The surface this nanobody came to cover is a patchwork of helices and loops, with polar, charged and hydrophobic side chains lying side by side. It belongs to a Mucilaginibacter transcriptional regulator with an XRE-family helix-turn-helix domain, and the sequence used may be only part of that protein. All structures were computed, as was every verdict on whether binding rose, fell or held; nothing was measured.

Target: MYSDKITGANIKNARLYRNYSQDYLAGKLNISQNAYSKLELGYIRVKLETLLVIAEVLEVPLSNLIEPPAIHPDVASISKIDIVPKILEIICSSTGMGFAAVARVTEDKWIACSVCDKIGFGLEAGSELNLVTTICNEIRQSSEAVIIDDVSQDKFYAQHPTPALYGFQSYISVPILRQDGSFFGTLCAIDPKPAKVNNPETIELFTSFAELISFHLGGIEKDASKLKIA

Starting nanobody: QVQLVESGGGLVQAGGSLRLSCAASGFTFSTAWMYWYRQAPGKEREWVAAINSGDGATRYADSVKGRFTISRDNAKNTVYLQMNSLKPEDTAVYYCNVLGLDSDRILYDYWGQGTQVTVSA

Structure prediction before any mutation:
Amino acid sequence: MYSDKITGANIKNARLYRNYSQDYLAGKLNISQNAYSKLELGYIRVKLETLLVIAEVLEVPLSNLIEPPAIHPDVASISKIDIVPKILEIICSSTGMGFAAVARVTEDKWIACSVCDKIGFGLEAGSELNLVTTICNEIRQSSEAVIIDDVSQDKFYAQHPTPALYGFQSYISVPILRQDGSFFGTLCAIDPKPAKVNNPETIELFTSFAELISFHLGGIEKDASKLKIA
Amino acid sequence: QVQLVESGGGLVQAGGSLRLSCAASGFTFSTAWMYWYRQAPGKEREWVAAINSGDGATRYADSVKGRFTISRDNAKNTVYLQMNSLKPEDTAVYYCNVLGLDSDRILYDYWGQGTQVTVSA
């Protein structure tokens, strides 16, 4: 079903996936950034000709822009854990960071499962980031948390492309492991300003919440497995 | 034109060692983040190791930590992967990768053609 809101959100998600600014897209369309922003918000009807240009620039089929996205099973599973939104709010308030998320991270995808966004980063549940641009890609393979109080002072990440792509100076991300030890994804937070997160209290908060999410996820996945066996 | 050319793969018995090299050209090597990935037949590509452009700090996948060492030689525009205590599960095509931003802040990533590593039991 076509909808200006659905189409605007799909365009926004595809743009974020490519790491393009609104100004970049506006330039490709020969319109102002303000006009482009209204397009993403669903405030104006997008002509077919314009949709085709957007699809070409974003390198996606037109159907990806106009159809409602399918809900990923892991997004659905995390949505059934009622405490996750509360966990993300607690993370934001306790750290002073303006964005927190639970993400599913596979060998080829990074998918937001739940988001607390107070800084206008723009991700929603179901949104994807390009896996290779994420620090979570490394965490999936290393099984080690990444904790950065201030990117400009960090010996390893100061010149990494990811903080510049996403506009953050503080970052914390811890693995969420299933109860059998397999990797599910990450519990993460970012902010455009430095934050004091590299301390035992904050690290313990994140690891404890990741374990709590893992426990609840295990129950939901076990119930889903019983239904699938039939 | 960016080129990454891997070499040094081959057949080795379990417990053995190999050193892979990746010769780079067509970009400013000294400021680039360099990676090794691998892909076994029928599996998705997986990240193995990274080395930053600054002080040469490194990170590793858990499966290879303590056994593999990534390094770089900026004078030769070359990144290396020293692989020790090899296991049959390390059998894969190994790819060199560069990740960075161009002057317009557009992400680029480039890949080599890969070099085969086969570890026999």
């Amino acid at each position: 079903m076509y909808s200006d809101k659905i189409t605007g959100a799909n365009i926004k998600n595809a743009r974020l996936y490519r790491n393009y600014s609104q100004d970049y897209l506006a330039g490709k369309l020969n319109i102002s950034q303000n006009a482009y922003s209204k397009l993403e918000l669903g405030y104006i009807r997008v002509k077919l000709e314009t949709l085709l240009v957007i699809a070409e620039v974003l390198e996606v089929p037109l159907s990806n822009l106009i159809e409602p996205p399918a809900i990923h099973p892991d997004v659905a599973s995390i949505s059934k854990i009622d405490i996750v939104p509360k966990i993300l709010e607690i993370i934001c308030s306790s750290t002073g960071m303006g964005f927190a998320a639970v993400a599913r991270v596979t060998e080829d995808k990074w998918i937001a499962c739940s988001v607390c966004d107070k800084i206008g980063f723009g991700l929603e549940a179901g949104s994807e980031l390009n896996l290779v641009t994420t620090i979570c890609n490394e965490i999936r393979q290393s099984s080690e948390a990444v904790i950065i109080d201030d990117v400009s002072q960090d010996k390893f990440y100061a010149q990494h492309p990811t903080p510049a792509l996403y506009g953050f100076q503080s970052y914390i991300s811890v693995p969420i492991l299933r109860q059998d030890g397999s990797f599910f994804g990450t519990l993460c937070a970012i902010d455009p300003k430095p934050a004091k997160v590299n301390n035992p209290e904050t690290i313990e908060l994140f690891t404890s919440f990741a374990e709590l999410i893992s426990f609840h996820l295990g129950g939901i996945e076990k119930d889903a497995s019983k239904l699938k066996i039939a | 034109q960016v080129q990454l050319v891997e070499s040094g793969g081959g057949l080795v018995q379990a417990g053995g060692s190999l050193r892979l090299s990746c010769a780079a050209s067509g970009f400013t090597f000294s400021t680039a983040w360099m990676y090794w990935y691998r892909q076994a037949p029928g599996k998705e590509r997986e990240w193995v190791a990274a080395i930053n452009s600054g002080d040469g700090a490194t990170r590793y996948a858990d499966s290879v930590k303590g056994r593999f060492t990534i390094s770089r030689d900026n004078a030769k525009n070359t990144v290396y992967l020293q692989m020790n205590s090899l296991k049959p599960e390390d059998t894969a095509v190994y790819y060199c990768n560069v990740l960075g931003l161009d002057s317009d802040r557009i992400l680029y990533d480039y890949w080599g053609q890969g070099t085969q590593v086969t570890v026999s039991a």

Numbering runs sequentially along each chain, without an antibody scheme, and mutations always refer to the binder. The starting design, the first incumbent, had no reliable modelled placement on the target, so its residues had no contacts I could assign.

The first mutant, D109Y, exchanged an acid in CDR3 for an aromatic ring. Its predicted affinity was compromised. It had no dependable binding mode either, leaving no contacts to explain the loss.

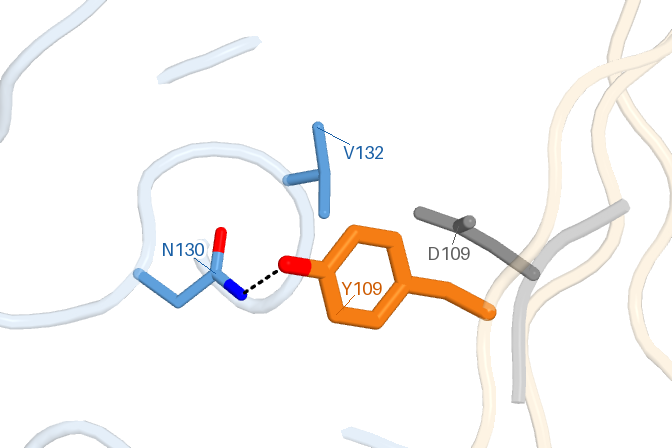
D109Y near target Asn130 and Val132, with the old side chain gray, the new one orange and target residues blue. Here and below, any dashes link polar atoms that lie close in one sampled model; the text goes by what most predictions agree on, which may be fewer bonds.

L101E/L107R replaced two CDR3 leucines with opposite charges. Binding dropped, per the model, and the nanobody's position remained uncertain.

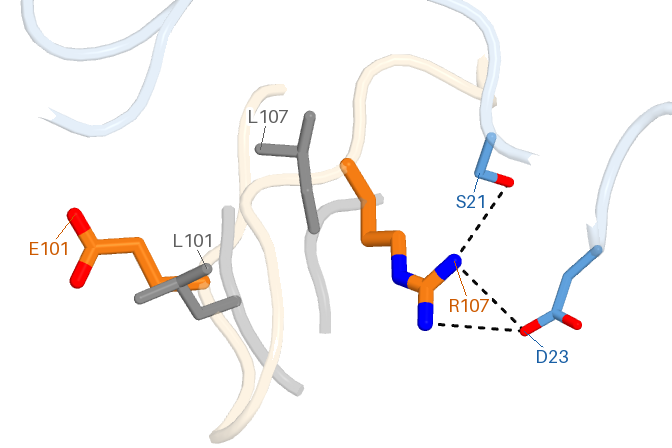
L101E/L107R near target Ser21 and Asp23, with the old binder laid onto the new pose.

S53R/R59Y added an arginine at one CDR2 position and swapped another for tyrosine. Compared with the incumbent, this binder showed a predicted loss of affinity, again without a trustworthy interface.

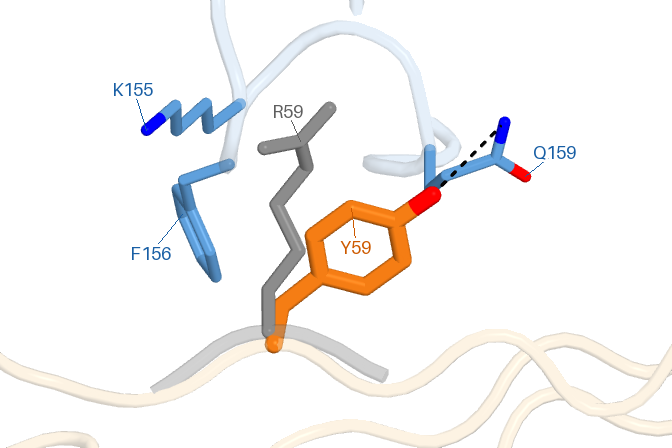
Arg59 to tyrosine in S53R/R59Y, near target Lys155, Phe156 and Gln159, with the old binder laid onto the new pose.

R59W changed the same CDR2 arginine alone, to a large neutral ring. Computed affinity suffered, and no firm placement emerged.

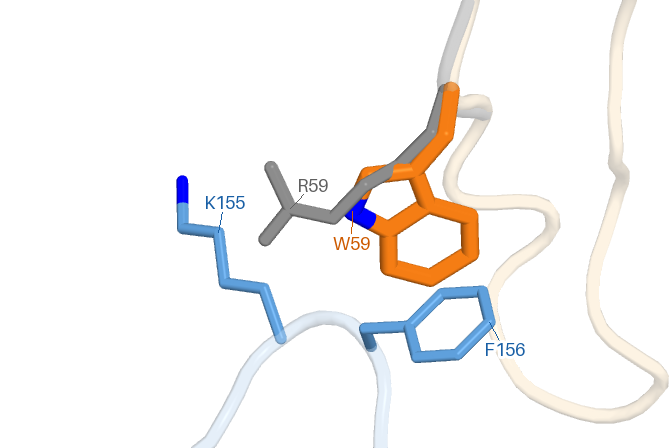
R59W near target Lys155 and Phe156, with the old binder laid onto the new pose.

N52F made a small polar CDR2 side chain aromatic. Modelled binding fell, and the complex was too ill-defined to say why.

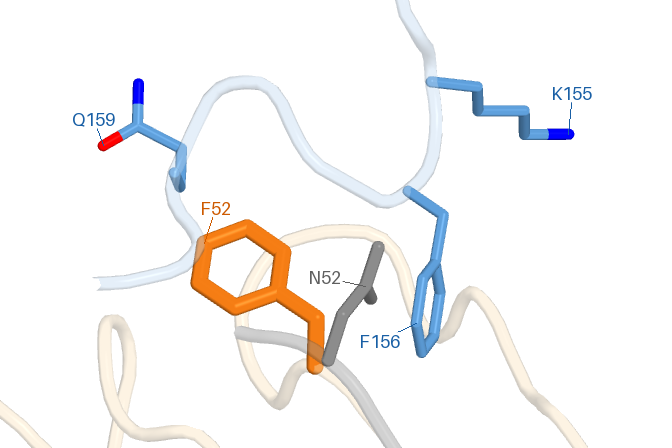
N52F near target Lys155, Phe156 and Gln159.

Y35G/L107Y removed a ring from CDR1 and added one to CDR3. Against the incumbent, it was predicted to lose affinity, with its orientation still unresolved.

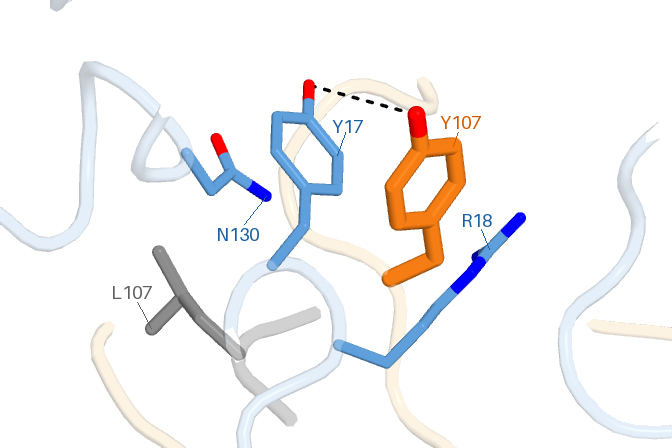
Leu107 to tyrosine in Y35G/L107Y, near target Tyr17, Arg18 and Asn130, with the old binder laid onto the new pose.

R59S/L107S shortened one side chain each in CDR2 and CDR3 to serine. Predicted affinity was again compromised, with no clear interface. Every mutant lacking Arg59 had done worse, hinting that it was useful, though only R59W tested it alone.

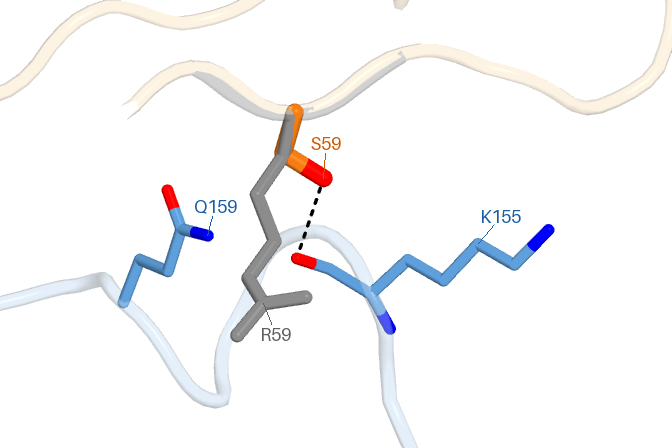
Arg59 to serine in R59S/L107S, near target Lys155 and Gln159, with the old binder laid onto the new pose.

L99W enlarged a leucine at the start of CDR3. Binding rose, per the model, and this mutant became the incumbent. The nanobody now had a credible placement, with Trp99 lying against target Thr133 and Pro161. Proline rings make good partners for aromatic faces, and the broad indole probably spanned these two residues in a way leucine could not.

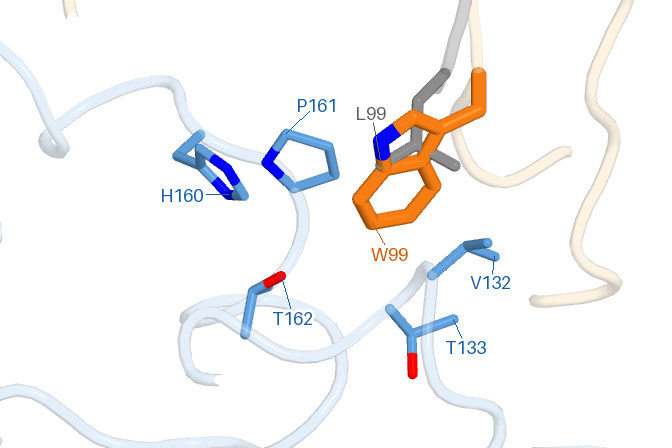
L99W among target Val132, Thr133, His160, Pro161 and Thr162.

On that background came W33Y/N52E. In CDR1, Trp33 had rested against target Phe156, Tyr157, Gln159, His160 and Pro161, hydrogen bonding to the Gln159 backbone. In CDR2, Asn52 had touched Phe156 and hydrogen bonded to the target backbone at Lys155 and Phe156. Relative to the incumbent, the pair gave a large predicted gain in affinity, and both mutations were carried forward.

Tyr33 kept the old packing except at Tyr157, and hydrogen bonded to the backbone of Phe156, Gln159 and His160. Glu52 stayed against Phe156 without the asparagine's hydrogen bonds, while the binder's Arg59 gained contact with Tyr157. A slimmer ring tipped with a hydroxyl plausibly suited this stretch of accessible backbone, but neither mutation was tested alone, so the credit cannot be divided.

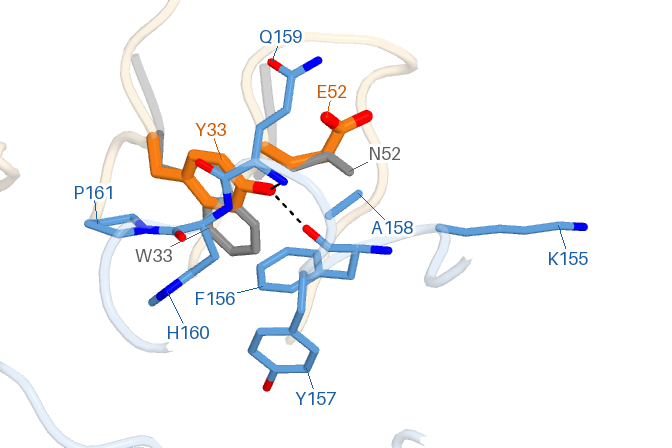
W33Y/N52E beside the target segment from Lys155 to Pro161.

G100D/L101K put two charges into CDR3, where Gly100 had grazed target Pro161 and Leu101 had leaned on target Leu165. Predicted affinity was severely compromised, and the placement became unreliable. Crowding near the proline or loss of the leucine pairing could each have been responsible.

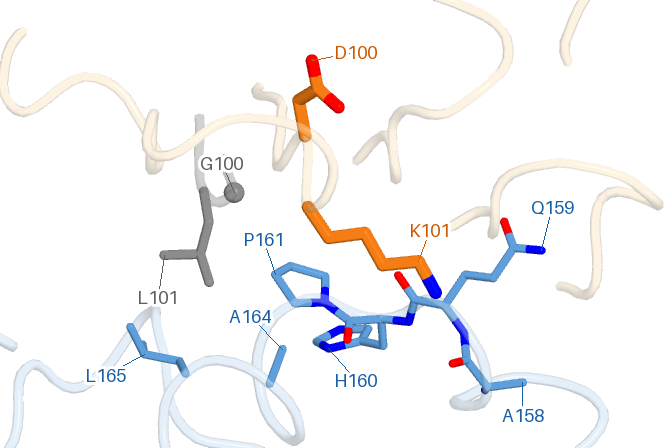
G100D/L101K near target Pro161, Ala164 and Leu165, with the mutant laid onto the earlier design's pose.

L101D/L107I altered two CDR3 leucines that both contacted target Leu165. Modelled binding dropped steeply, and no convincing complex remained. A carboxylate is a poor neighbour for leucine, so I suspect Asp101, although the different branching of Ile107 may also have mattered.

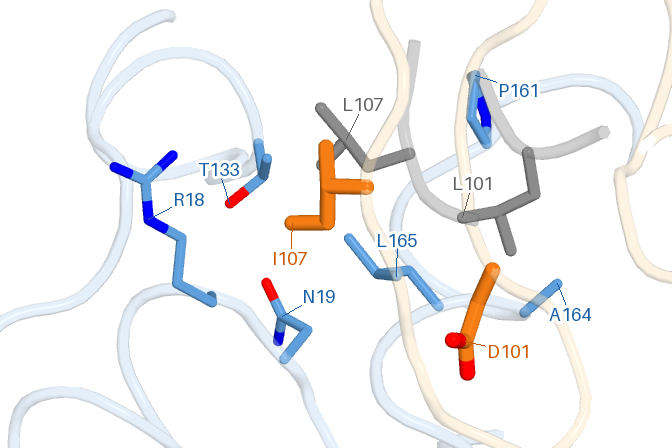
L101D/L107I near target Thr133, Pro161, Ala164 and Leu165.

D55G removed a CDR2 side chain that had no consistent contact with the target. Compared with the incumbent, the mutant showed a predicted gain in affinity and took its place. Gly55 made no lasting contact either, but the binder's Ala50 now met target Phe156. The effect was presumably indirect: glycine may have eased the CDR2 turn, or losing the charge may have relieved repulsion from nearby Glu52.

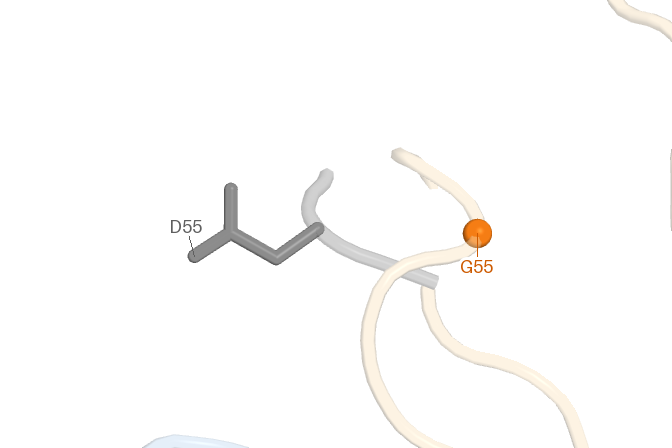
D55G, with the old binder laid onto the new pose and no target residue close enough to draw.

Y33K/L101F changed the tyrosine that packed and hydrogen bonded at target Phe156, Gln159 and His160, along with the leucine on target Leu165. Computed affinity was badly compromised, and the binding mode dissolved. Lysine lacks the ring's flat face, and phenylalanine, though hydrophobic, may have fitted poorly at 101; either could explain the result.

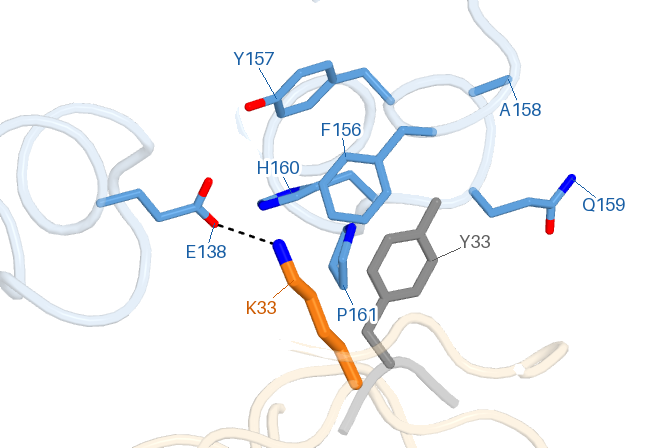
Tyr33 to lysine in Y33K/L101F, near target Glu138, Phe156, Gln159 and His160.

Y33V/W99I replaced that same tyrosine and also Trp99, which by then touched target Thr133, His160, Pro161, Thr162 and Leu165. Binding fell sharply, per the model, leaving no secure placement. Both replacements were hydrophobic, which suggests that greasiness alone could not substitute for the rings' reach and the tyrosine's hydrogen bonds.

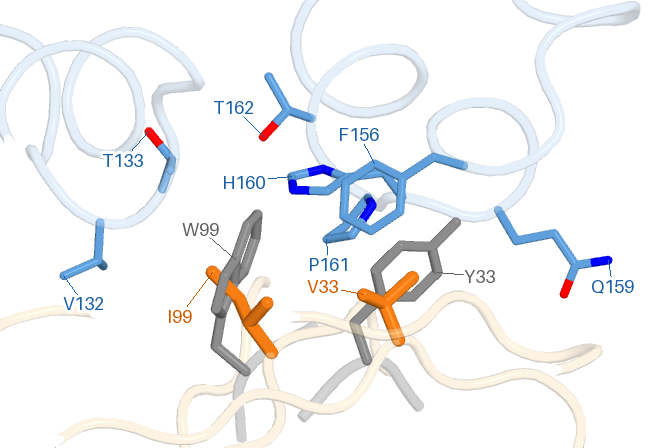
Y33V/W99I near target Thr133, Phe156, Gln159, His160 and Pro161.

I106N made a CDR3 residue polar where isoleucine had only brushed target Tyr20. Predicted affinity was essentially unchanged from the incumbent's, and the mutation was not kept. Asn106 found no regular partner, so the contact it gave up was probably worth little.

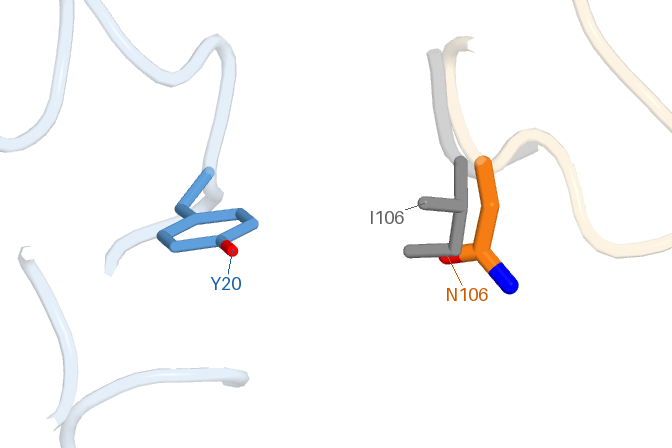
I106N near target Tyr20.

Y33K/A50S combined loss of the tyrosine on target Phe156, Gln159 and His160 with a hydroxyl at CDR2's Ala50, which also touched Phe156. Predicted affinity was heavily compromised, and the interface could no longer be defined. All three mutants lacking Tyr33 had now fared much worse, consistent with a central role, though each carried a second mutation.

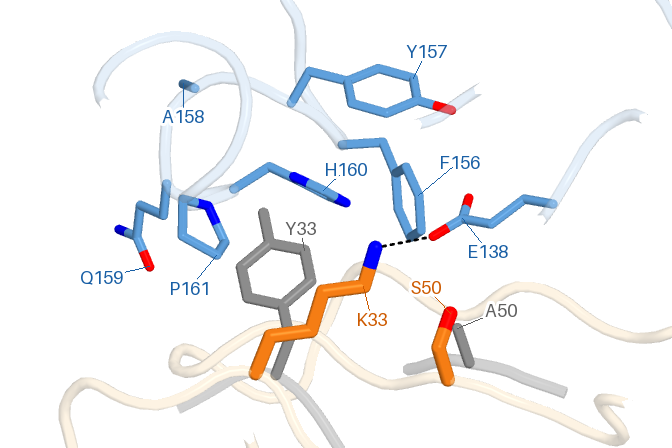
Y33K/A50S near target Glu138, Phe156, Tyr157 and His160.

I51L/W99Q changed a CDR2 isoleucine that just reached target Phe156 and the tryptophan spread across target Thr133, His160, Pro161, Thr162 and Leu165. Modelled binding plunged, and the placement was lost. Glutamine, like isoleucine before it, offered much less surface than the indole. That seems the likelier cause, although I51L was never examined separately.

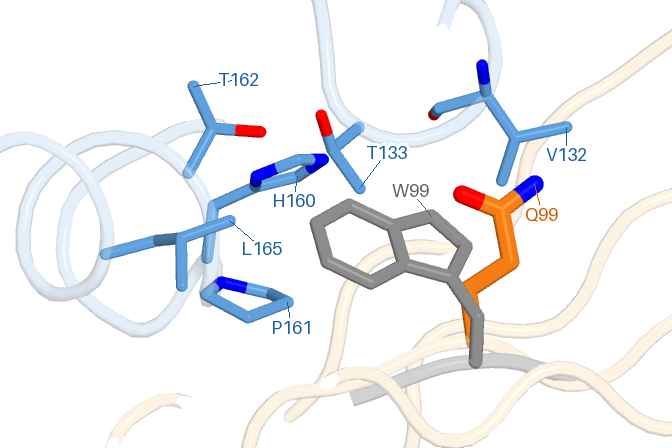
Trp99 to glutamine in I51L/W99Q, near target Thr133, Pro161 and Leu165, with the mutant laid onto the earlier design's pose.

The best design overall was W33Y/N52E/D55G/L99W, predicted to bind far better than the start and with a confidently modelled interface.

Final nanobody: QVQLVESGGGLVQAGGSLRLSCAASGFTFSTAYMYWYRQAPGKEREWVAAIESGGGATRYADSVKGRFTISRDNAKNTVYLQMNSLKPEDTAVYYCNVWGLDSDRILYDYWGQGTQVTVSA

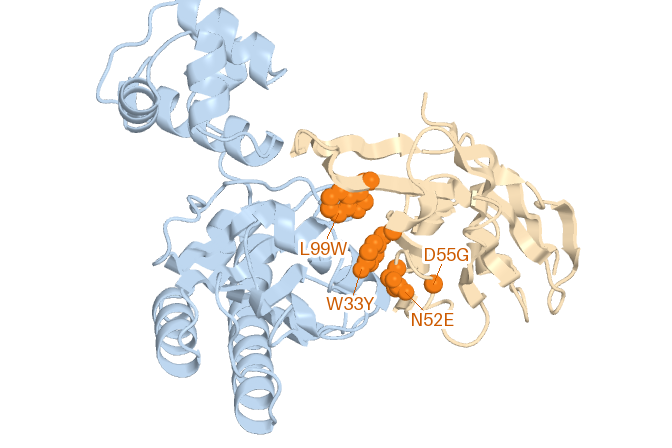
The whole final complex, with the target pale blue, the binder pale orange and side chains that differ from the start as orange spheres.

For this target, the predictions favor two aromatic anchors on the binder: a tryptophan at 99 covering target Thr133, Pro161 and their neighbours, and a tyrosine at 33 that both packs and hydrogen bonds to the backbone of Phe156, Gln159 and His160. They favor surrounding target Phe156 with binder Ala50, Glu52, Ala57 and Arg59, and keeping leucines at 101 and 107, which ended against target Leu165 and Thr133 respectively. Glycine was preferred to aspartate at 55, while 106 tolerated a polar side chain.

Polar pairings completed the modelled interface, though most went untested. Binder Arg59 formed a salt bridge with target Glu138 and a hydrogen bond with Tyr157; binder Tyr35 hydrogen bonded to His160, and binder Arg105 to the Ala164 backbone. The framework took part too, with Tyr37 bonding to target Asn137, Lys65 pairing with Glu144, and Trp47 and Asp62 meeting Gln141.

The models argue against replacing either anchor with a smaller or non-aromatic side chain, putting charge at 100 or 101, or giving up Arg59, with the caution that most of this evidence came from double mutants.